Substitutions in a minibinder against ribonuclease VapC

The binder covered a largely helical surface of ribonuclease VapC from Actinomycetes, where an acidic stretch lay beside a patch of nonpolar side chains and an arginine. All structures and binding outcomes described here were predicted computationally, not measured.

Target sequence: MIVVDANVLIAWWTPGDRHADLAAEILDTEDDLILHPVTLAETLVWPVREGREDEAVQDIVRLGIDRHVPLLDEPLDVARLRGTTKLRLPDAYVLATSIELNATLATFDPRLADAARERGVAVVGA

Starting 68-residue binder: QSVKATRNAYRALYRELPEGQRREIRELYRSLSLEQVVAVEPVLRLAREGGDPDAVFDAFRALVRALQ

Predicted starting complex, target first:
Amino acid sequence: MIVVDANVLIAWWTPGDRHADLAAEILDTEDDLILHPVTLAETLVWPVREGREDEAVQDIVRLGIDRHVPLLDEPLDVARLRGTTKLRLPDAYVLATSIELNATLATFDPRLADAARERGVAVVGA
Amino acid sequence: QSVKATRNAYRALYRELPEGQRREIRELYRSLSLEQVVAVEPVLRLAREGGDPDAVFDAFRALVRALQ
Repeated sequence: MIVVDANVLIAWWTPGDRHADLAAEILDTEDDLILHPVTLAETLVWPVREGREDEAVQDIVRLGIDRHVPLLDEPLDVARLRGTTKLRLPDAYVLATSIELNATLATFDPRLADAARERGVAVVGA
Repeated sequence: QSVKATRNAYRALYRELPEGQRREIRELYRSLSLEQVVAVEPVLRLAREGGDPDAVFDAFRALVRALQ
């Protein structure tokens, strides 16, 4: 089970991105990909600006990704992470999801990766 | 659901392919419409059912080309 950060999907969509091949390997090898609704929204901003959001949504469906349904306590869990780290709000949602599911986190962001490892979350990508 | 079933079959085959074929199968898979993704599942599933990975990949490539 892998929780996917937005920068993995963005790198996968971006030909010539330095992480594009590693992103493709993660997405094509790992079972049970999980995507938080906040991460999905973050990922879709650029496709929306280009008028390509329908194509981007189809790509995500084609990956077979499961959308995460948050528990009621998620806002408190995210607030605790924000209060004890310097993570951006979207990164705190991704990390909280990884902790909740006891899942591996896929990210290229070294700050998010370090925060995850400090909390016993396995990381791929960084 | 049917797209996720195809994606799981695709990943099982992908893991058994050498690097050069991995790039090719990824491009073939990404070229498929969602309807076509559902249609190719029976061929991809053969790898999990004991099919030779190279033979299953060749069959998949032929099917994708026929759908184009």

Binder helix 1 ran along target Glu25 to Leu33 and reached target Val61 to Asp66. Helix 2 presented arginines to target Asp21, Glu25, Asp28 and Asp59, while binder Tyr29, Leu32, Leu34 and Val37 gathered around target Arg62. Each variant was made from, and compared with, the best design so far, called the parent.

1. With R26N and R30L, predicted affinity fell sharply. Binder Arg26 had rested against target Ala24 and Asp28, while Arg30 had contacted target Trp12 and paired with Asp59. The variant could not be placed reliably, possibly because shorter, neutral side chains served this acidic surface poorly.

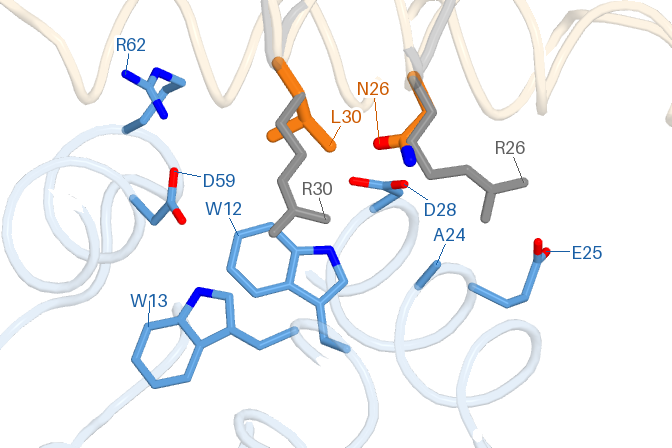
R30L and R26N laid onto the parent's pose near target Trp12, Asp28 and Asp59, with old side chains gray, new ones orange and target residues blue. Throughout, dashed lines are the polar contacts of just the one model drawn; the discussion ignores those that don't recur across predictions.

2. R7V, L34S and V37R made the modelled interaction much weaker, leaving no dependable binding mode. Binder Arg7 had bonded to target Asp28 and the backbone of Leu27 and Leu63, which a valine side chain cannot do. The other substitutions put polar groups where helix 3 had covered target Val61 and Arg62.

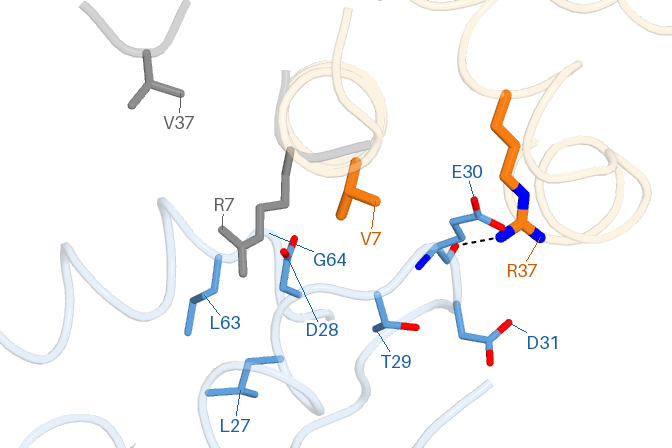
R7V and V37R, shown with target Leu27, Asp28 and Leu63.

3. The variant carrying R7T, R11N and L32E was far less likely to bind, by the model, and its position was uncertain. Both binder arginines had donated hydrogen bonds to the target backbone, perhaps beyond the reach of threonine and asparagine. Binder Leu32 had bonded to target Arg62 through its main chain.

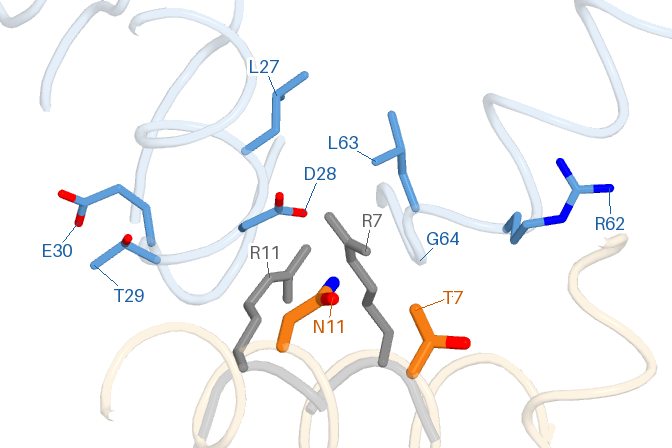
R11N and R7T laid onto the parent's pose near target Leu27, Glu30 and Leu63.

4. R7H and R30W left predicted affinity about the same, and the parent was kept. Binder His7 gave up arginine's polar bonds and lay against target Arg62 and Leu63. Binder Trp30 lacked the salt bridge to target Asp59 but touched Trp12, Arg62 and Leu63. Added packing may have offset the lost bonds.

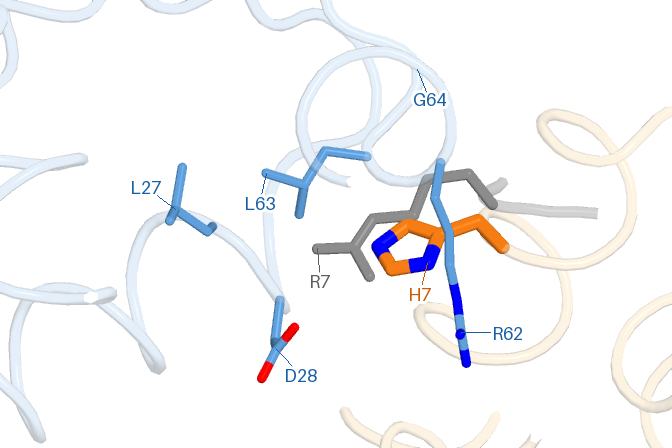
R7H beside target Asp28, Arg62 and Leu63.

5. With R7K and Y14A, predicted affinity rose greatly, and this variant became the parent. Binder Lys7 kept the hydrogen bonds to the backbone of target Leu27 and Leu63 but not the Asp28 salt bridge. Binder Ala14 lost tyrosine's hydrogen bond to target Glu25, while Arg11 gained a salt bridge to target Asp32. Reduced bulk may have let helix 1 settle differently, although neither substitution was tested alone.

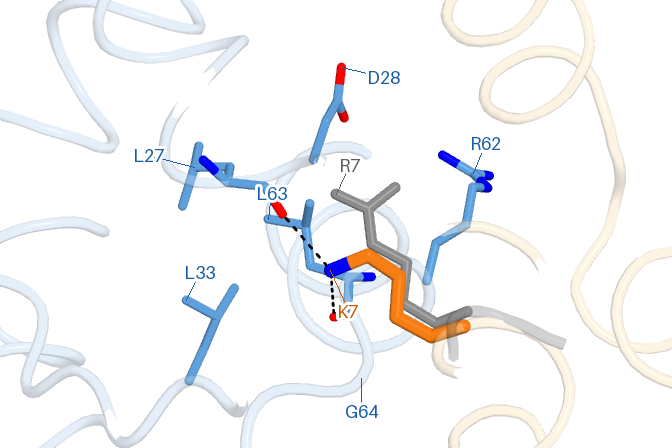
R7K beside target Leu27, Asp28 and Leu63.

6. After N8E, A12E and Y29W, the modelled interface deteriorated severely, and no trustworthy arrangement emerged. Binder positions 8 and 12 had made little or no contact, but glutamates there may have been repelled by the acidic stretch. Tryptophan may also have fitted poorly where binder Tyr29 had met target Arg62.

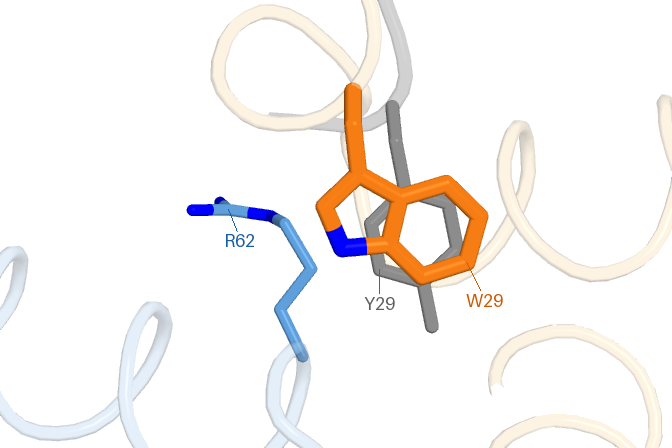
Y29W beside target Arg62.

7. The K7G, Y10F and L34M variant was predicted to bind more weakly. Binder Gly7 lost lysine's bonds to the target backbone, and Phe10, lacking a hydroxyl, lost the hydrogen bond to target Asp28 and leaned on Leu63. Binder Met34 added contact with target Gln58, apparently too little to compensate.

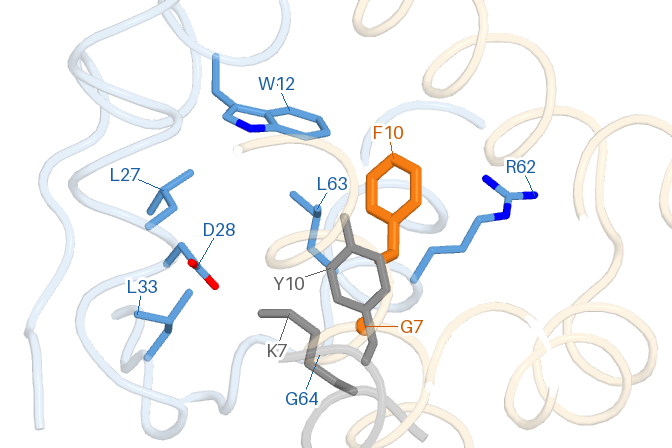
K7G and Y10F near target Leu27, Asp28 and Leu63.

8. R15E, R30A and L34S lowered predicted affinity steeply, and the variant could not be positioned with confidence. The substitutions reversed a charge beside target Thr29 and Glu30, removed the partner of target Asp59, and shortened the side chain covering target Val61 and Arg62. Any of these could have contributed.

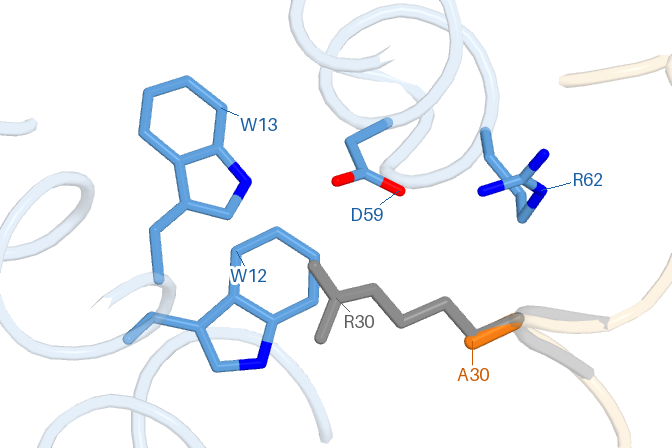
R30A laid onto the parent's pose near target Trp12, Asp59 and Arg62.

9. With V3D and R26H, the modelled interaction became far weaker and its geometry uncertain. Aspartate put a charge where binder Val3 had nestled against target Val61 and Arg62. Histidine, shorter and mostly neutral, was probably a poor replacement for binder Arg26, which had paired with target Glu25 and Asp28.

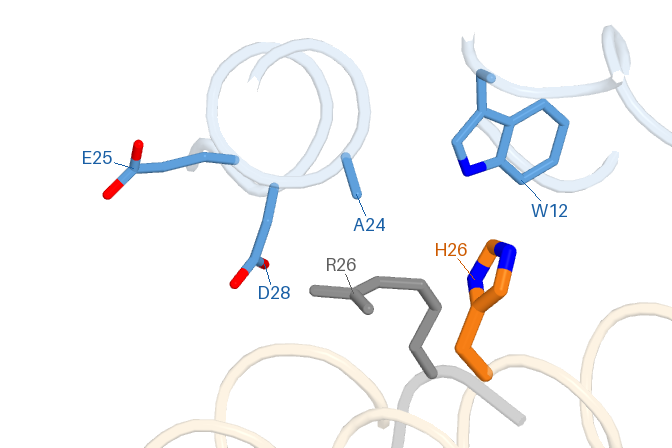
R26H near target Ala24, Glu25 and Asp28.

10. K7R and R26Y made the design much less likely to bind, by the model, which found no reliable placement. Arginine at binder position 7 had been accommodated in the starting design. Suspicion therefore fell more on Tyr26, which could not form salt bridges with target Glu25 and Asp28, though its effect was not isolated.

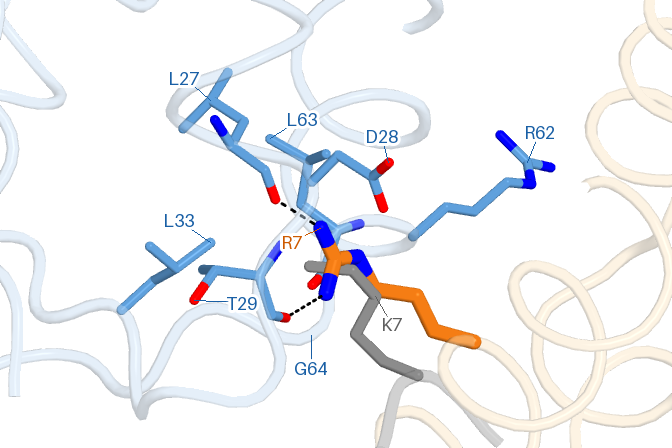
K7R near target Leu27, Asp28 and Leu63.

11. Following R11N, A14L and V37Y, the modelled interface deteriorated markedly. Binder Asn11 formed a hydrogen bond to target Asp31 in place of the Asp32 salt bridge. Binder Leu14 touched target Asp28, and Tyr37 stayed against target Arg62. Binder Lys7 gained a salt bridge to target Asp28 but lost its bond to the Leu63 backbone, suggesting that helix 1 had shifted.

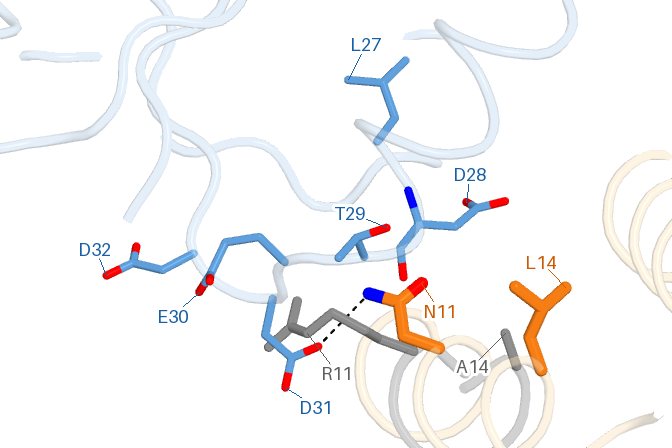
R11N and A14L near target Asp28, Asp31 and Asp32.

12. The I25L, G51A and D58A variant was predicted to bind more tightly and became the parent. These binder positions, in helix 2, a loop and helix 4, had no persistent target contact before or after. Elsewhere, binder Ala14 and Arg22 settled against target Asp28, while salt bridges to target Glu25 disappeared. The contacts did not explain the gain; an effect on the binder's own fold was possible.

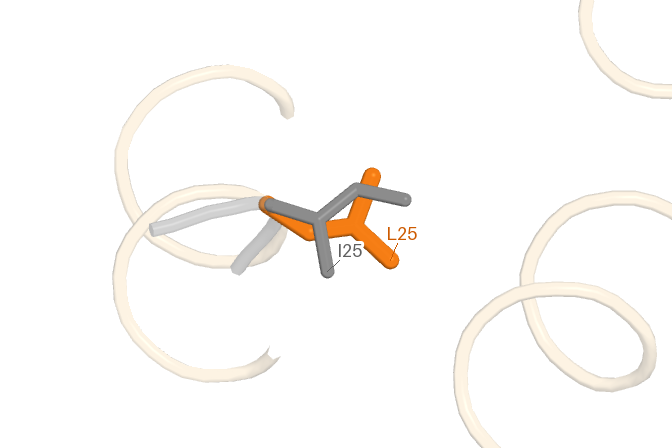
I25L, with no target residue near enough to be drawn.

13. With R30W and V37Y, predicted affinity fell sharply, and the complex was poorly defined. Binder Arg30 had paired with target Asp59, and Val37 had touched target Arg62. Because R30W was tolerated in variant 4, the cause may have been Tyr37, crowding between the new rings, or the different background.

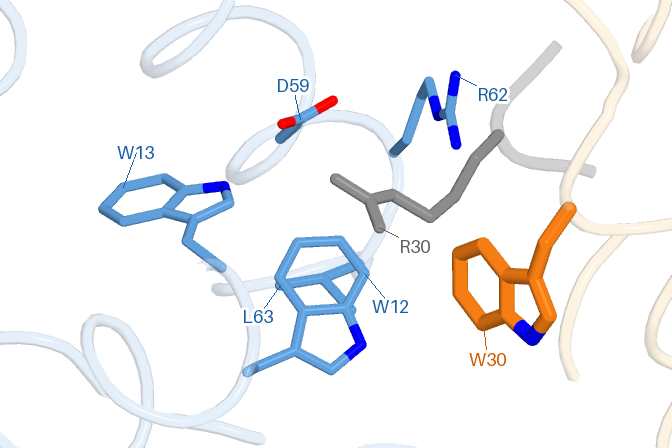
R30W near target Trp12, Asp59 and Arg62.

14. K4S, R11M and L34M weakened the modelled interaction greatly. Binder Ser4 lost lysine's contacts with target Gly64 and Asp66. Binder Met11 still lay along target Thr29 to Asp31 but could not pair with Asp32, while Met34 broadened the binder's contact around target Val61. Packing apparently did not make up for the lost salt bridges.

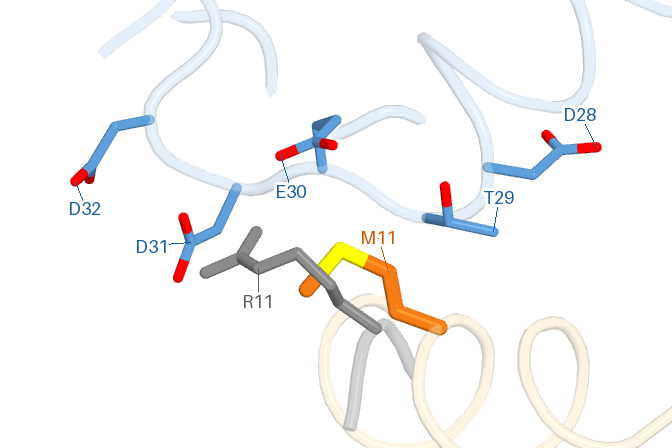
R11M beside target Thr29, Glu30, Asp31 and Asp32.

15. The R15N and Y29E variant was predicted to bind much more weakly, with no dependable orientation. Binder Arg15 and Tyr29 had hydrogen-bonded to the backbone of target Thr29 and Arg62, respectively. The shorter replacements may have failed to reach, and they made the binder less positive against an acidic surface.

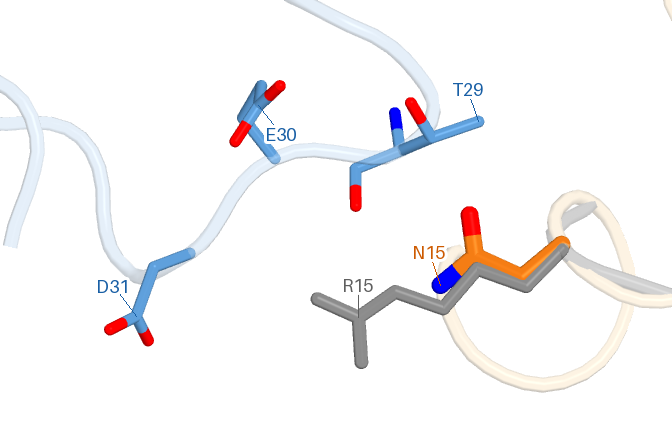
R15N laid onto the parent's pose near target Thr29, Glu30 and Asp31.

16. With R11N and R30W, the modelled interface deteriorated severely. Binder Asn11 bonded to the backbone of target Leu27 and Glu30, and Trp30 spread across target Trp12, Asp59, Arg62 and Leu63. The salt bridges to target Asp32 and Asp59 were gone, however, which may have outweighed these additions.

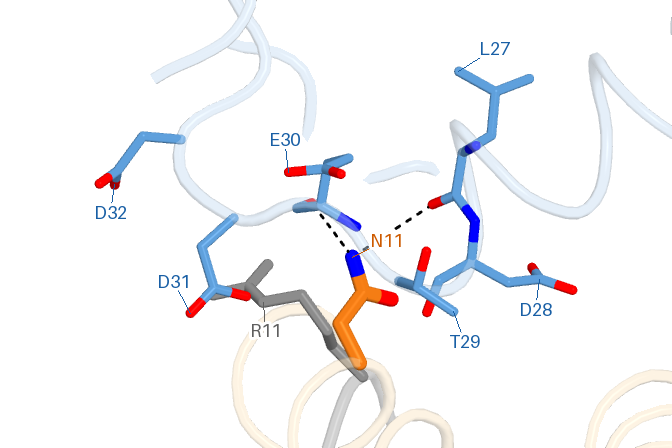
R11N near target Leu27, Glu30 and Asp32.

17. R11K, Y29D and R30Y left the design far less likely to bind, by the model, and its contacts could not be assigned. Lysine preserved the charge at binder position 11, but the ring against target Arg62 and the partner of target Asp59 were removed. Whether lysine alone would have served remained open.

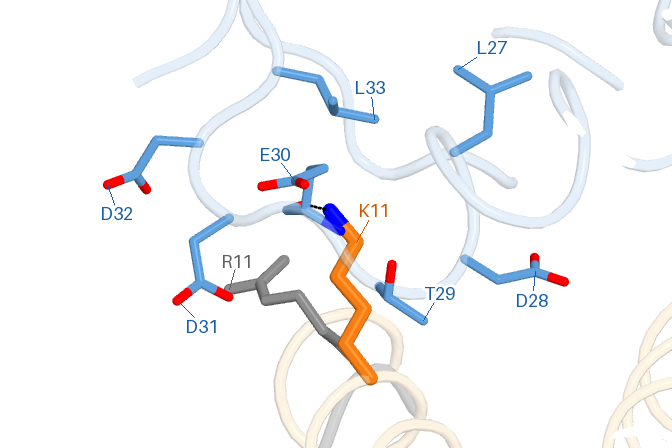
R11K near target Thr29, Asp31 and Asp32.

18. After V3G and Y10T, predicted affinity dropped steeply. Neither smaller residue kept a lasting contact, whereas binder Val3 had covered target Val61 and Arg62, and Tyr10 had bonded to target Asp28. Binder Lys7 also traded its bonds to the target backbone for a salt bridge with Asp28, suggesting that helix 1 had been unseated.

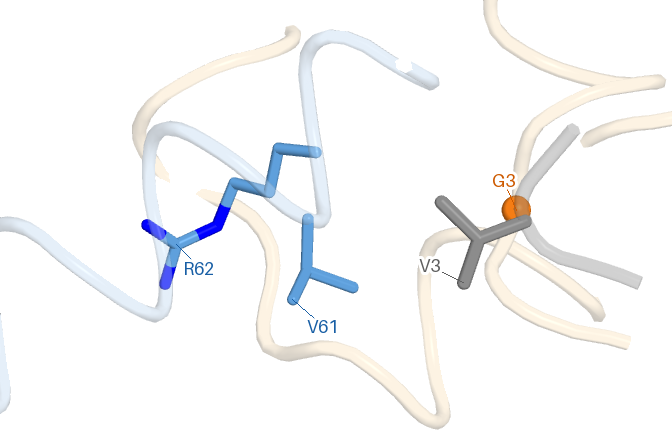
V3G beside target Val61 and Arg62.

19. K7R, Y29F and V40T left the modelled interaction essentially unchanged, and the parent was retained. Binder Arg7 paired with target Asp28 but lost the Leu63 backbone bond. Binder Phe29 still lay against target Arg62 without a hydrogen bond, suggesting that the ring mattered more than the hydroxyl. Binder Thr40 made no lasting contact, and Arg11 exchanged its salt bridge with target Asp32 for a bond to the Leu27 backbone.

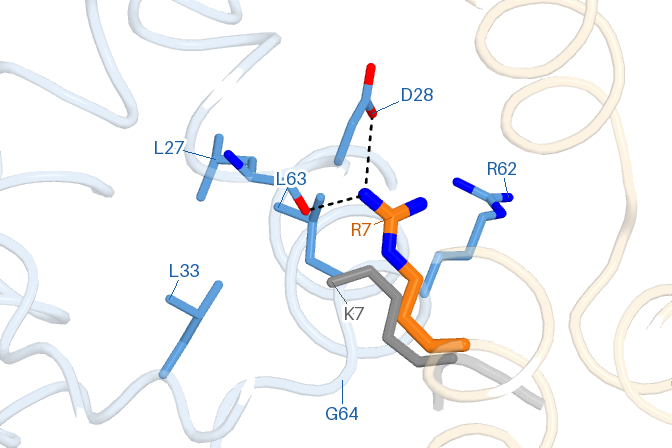
K7R beside target Leu27, Asp28, Leu63 and Gly64.

The best design was variant 12, which carried R7K, Y14A, I25L, G51A and D58A. It was predicted to bind much more tightly than the starting design, and its interface was modelled with confidence.

Final sequence: QSVKATKNAYRALARELPEGQRRELRELYRSLSLEQVVAVEPVLRLAREGADPDAVFAAFRALVRALQ

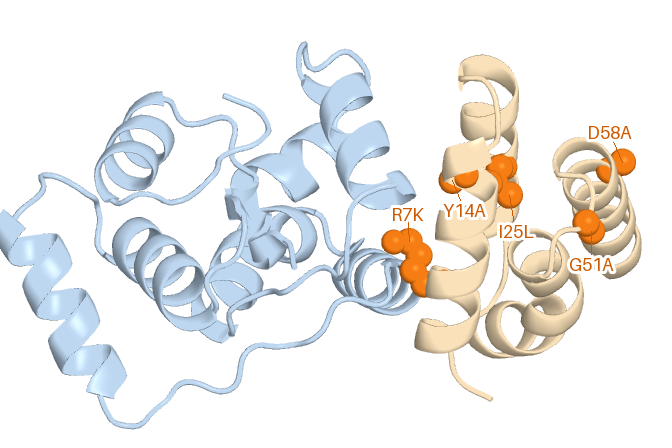
The final complex, with the target pale blue, the binder pale orange and side chains that differ from the start as orange spheres.

Because substitutions were always combined, preferences at single positions remained inferences. Along the target's acidic surface, the predictions favored long, positive binder side chains: Lys4 for target Asp66, Arg11 for the target loop around Asp32, Arg15 for the target Thr29 backbone, Arg26 for target Asp28 and Arg30 for target Asp59. Tryptophan at binder position 30 was tolerated only alongside His7. Binder position 7 suited lysine or arginine reaching the target backbone, with Tyr10 bonding to target Asp28, and a small residue at position 14 accompanied the largest gain.

Around target Val61 and Arg62, the predictions favored the binder's nonpolar Val3, Leu34 and Val37, a tyrosine or phenylalanine ring at position 29, and a main-chain hydrogen bond from Leu32. They disfavored combinations that added acidic residues to the binding face, replaced Arg11 or Arg26, cut contacting side chains down to glycine or serine, or placed a bulky tyrosine at position 37.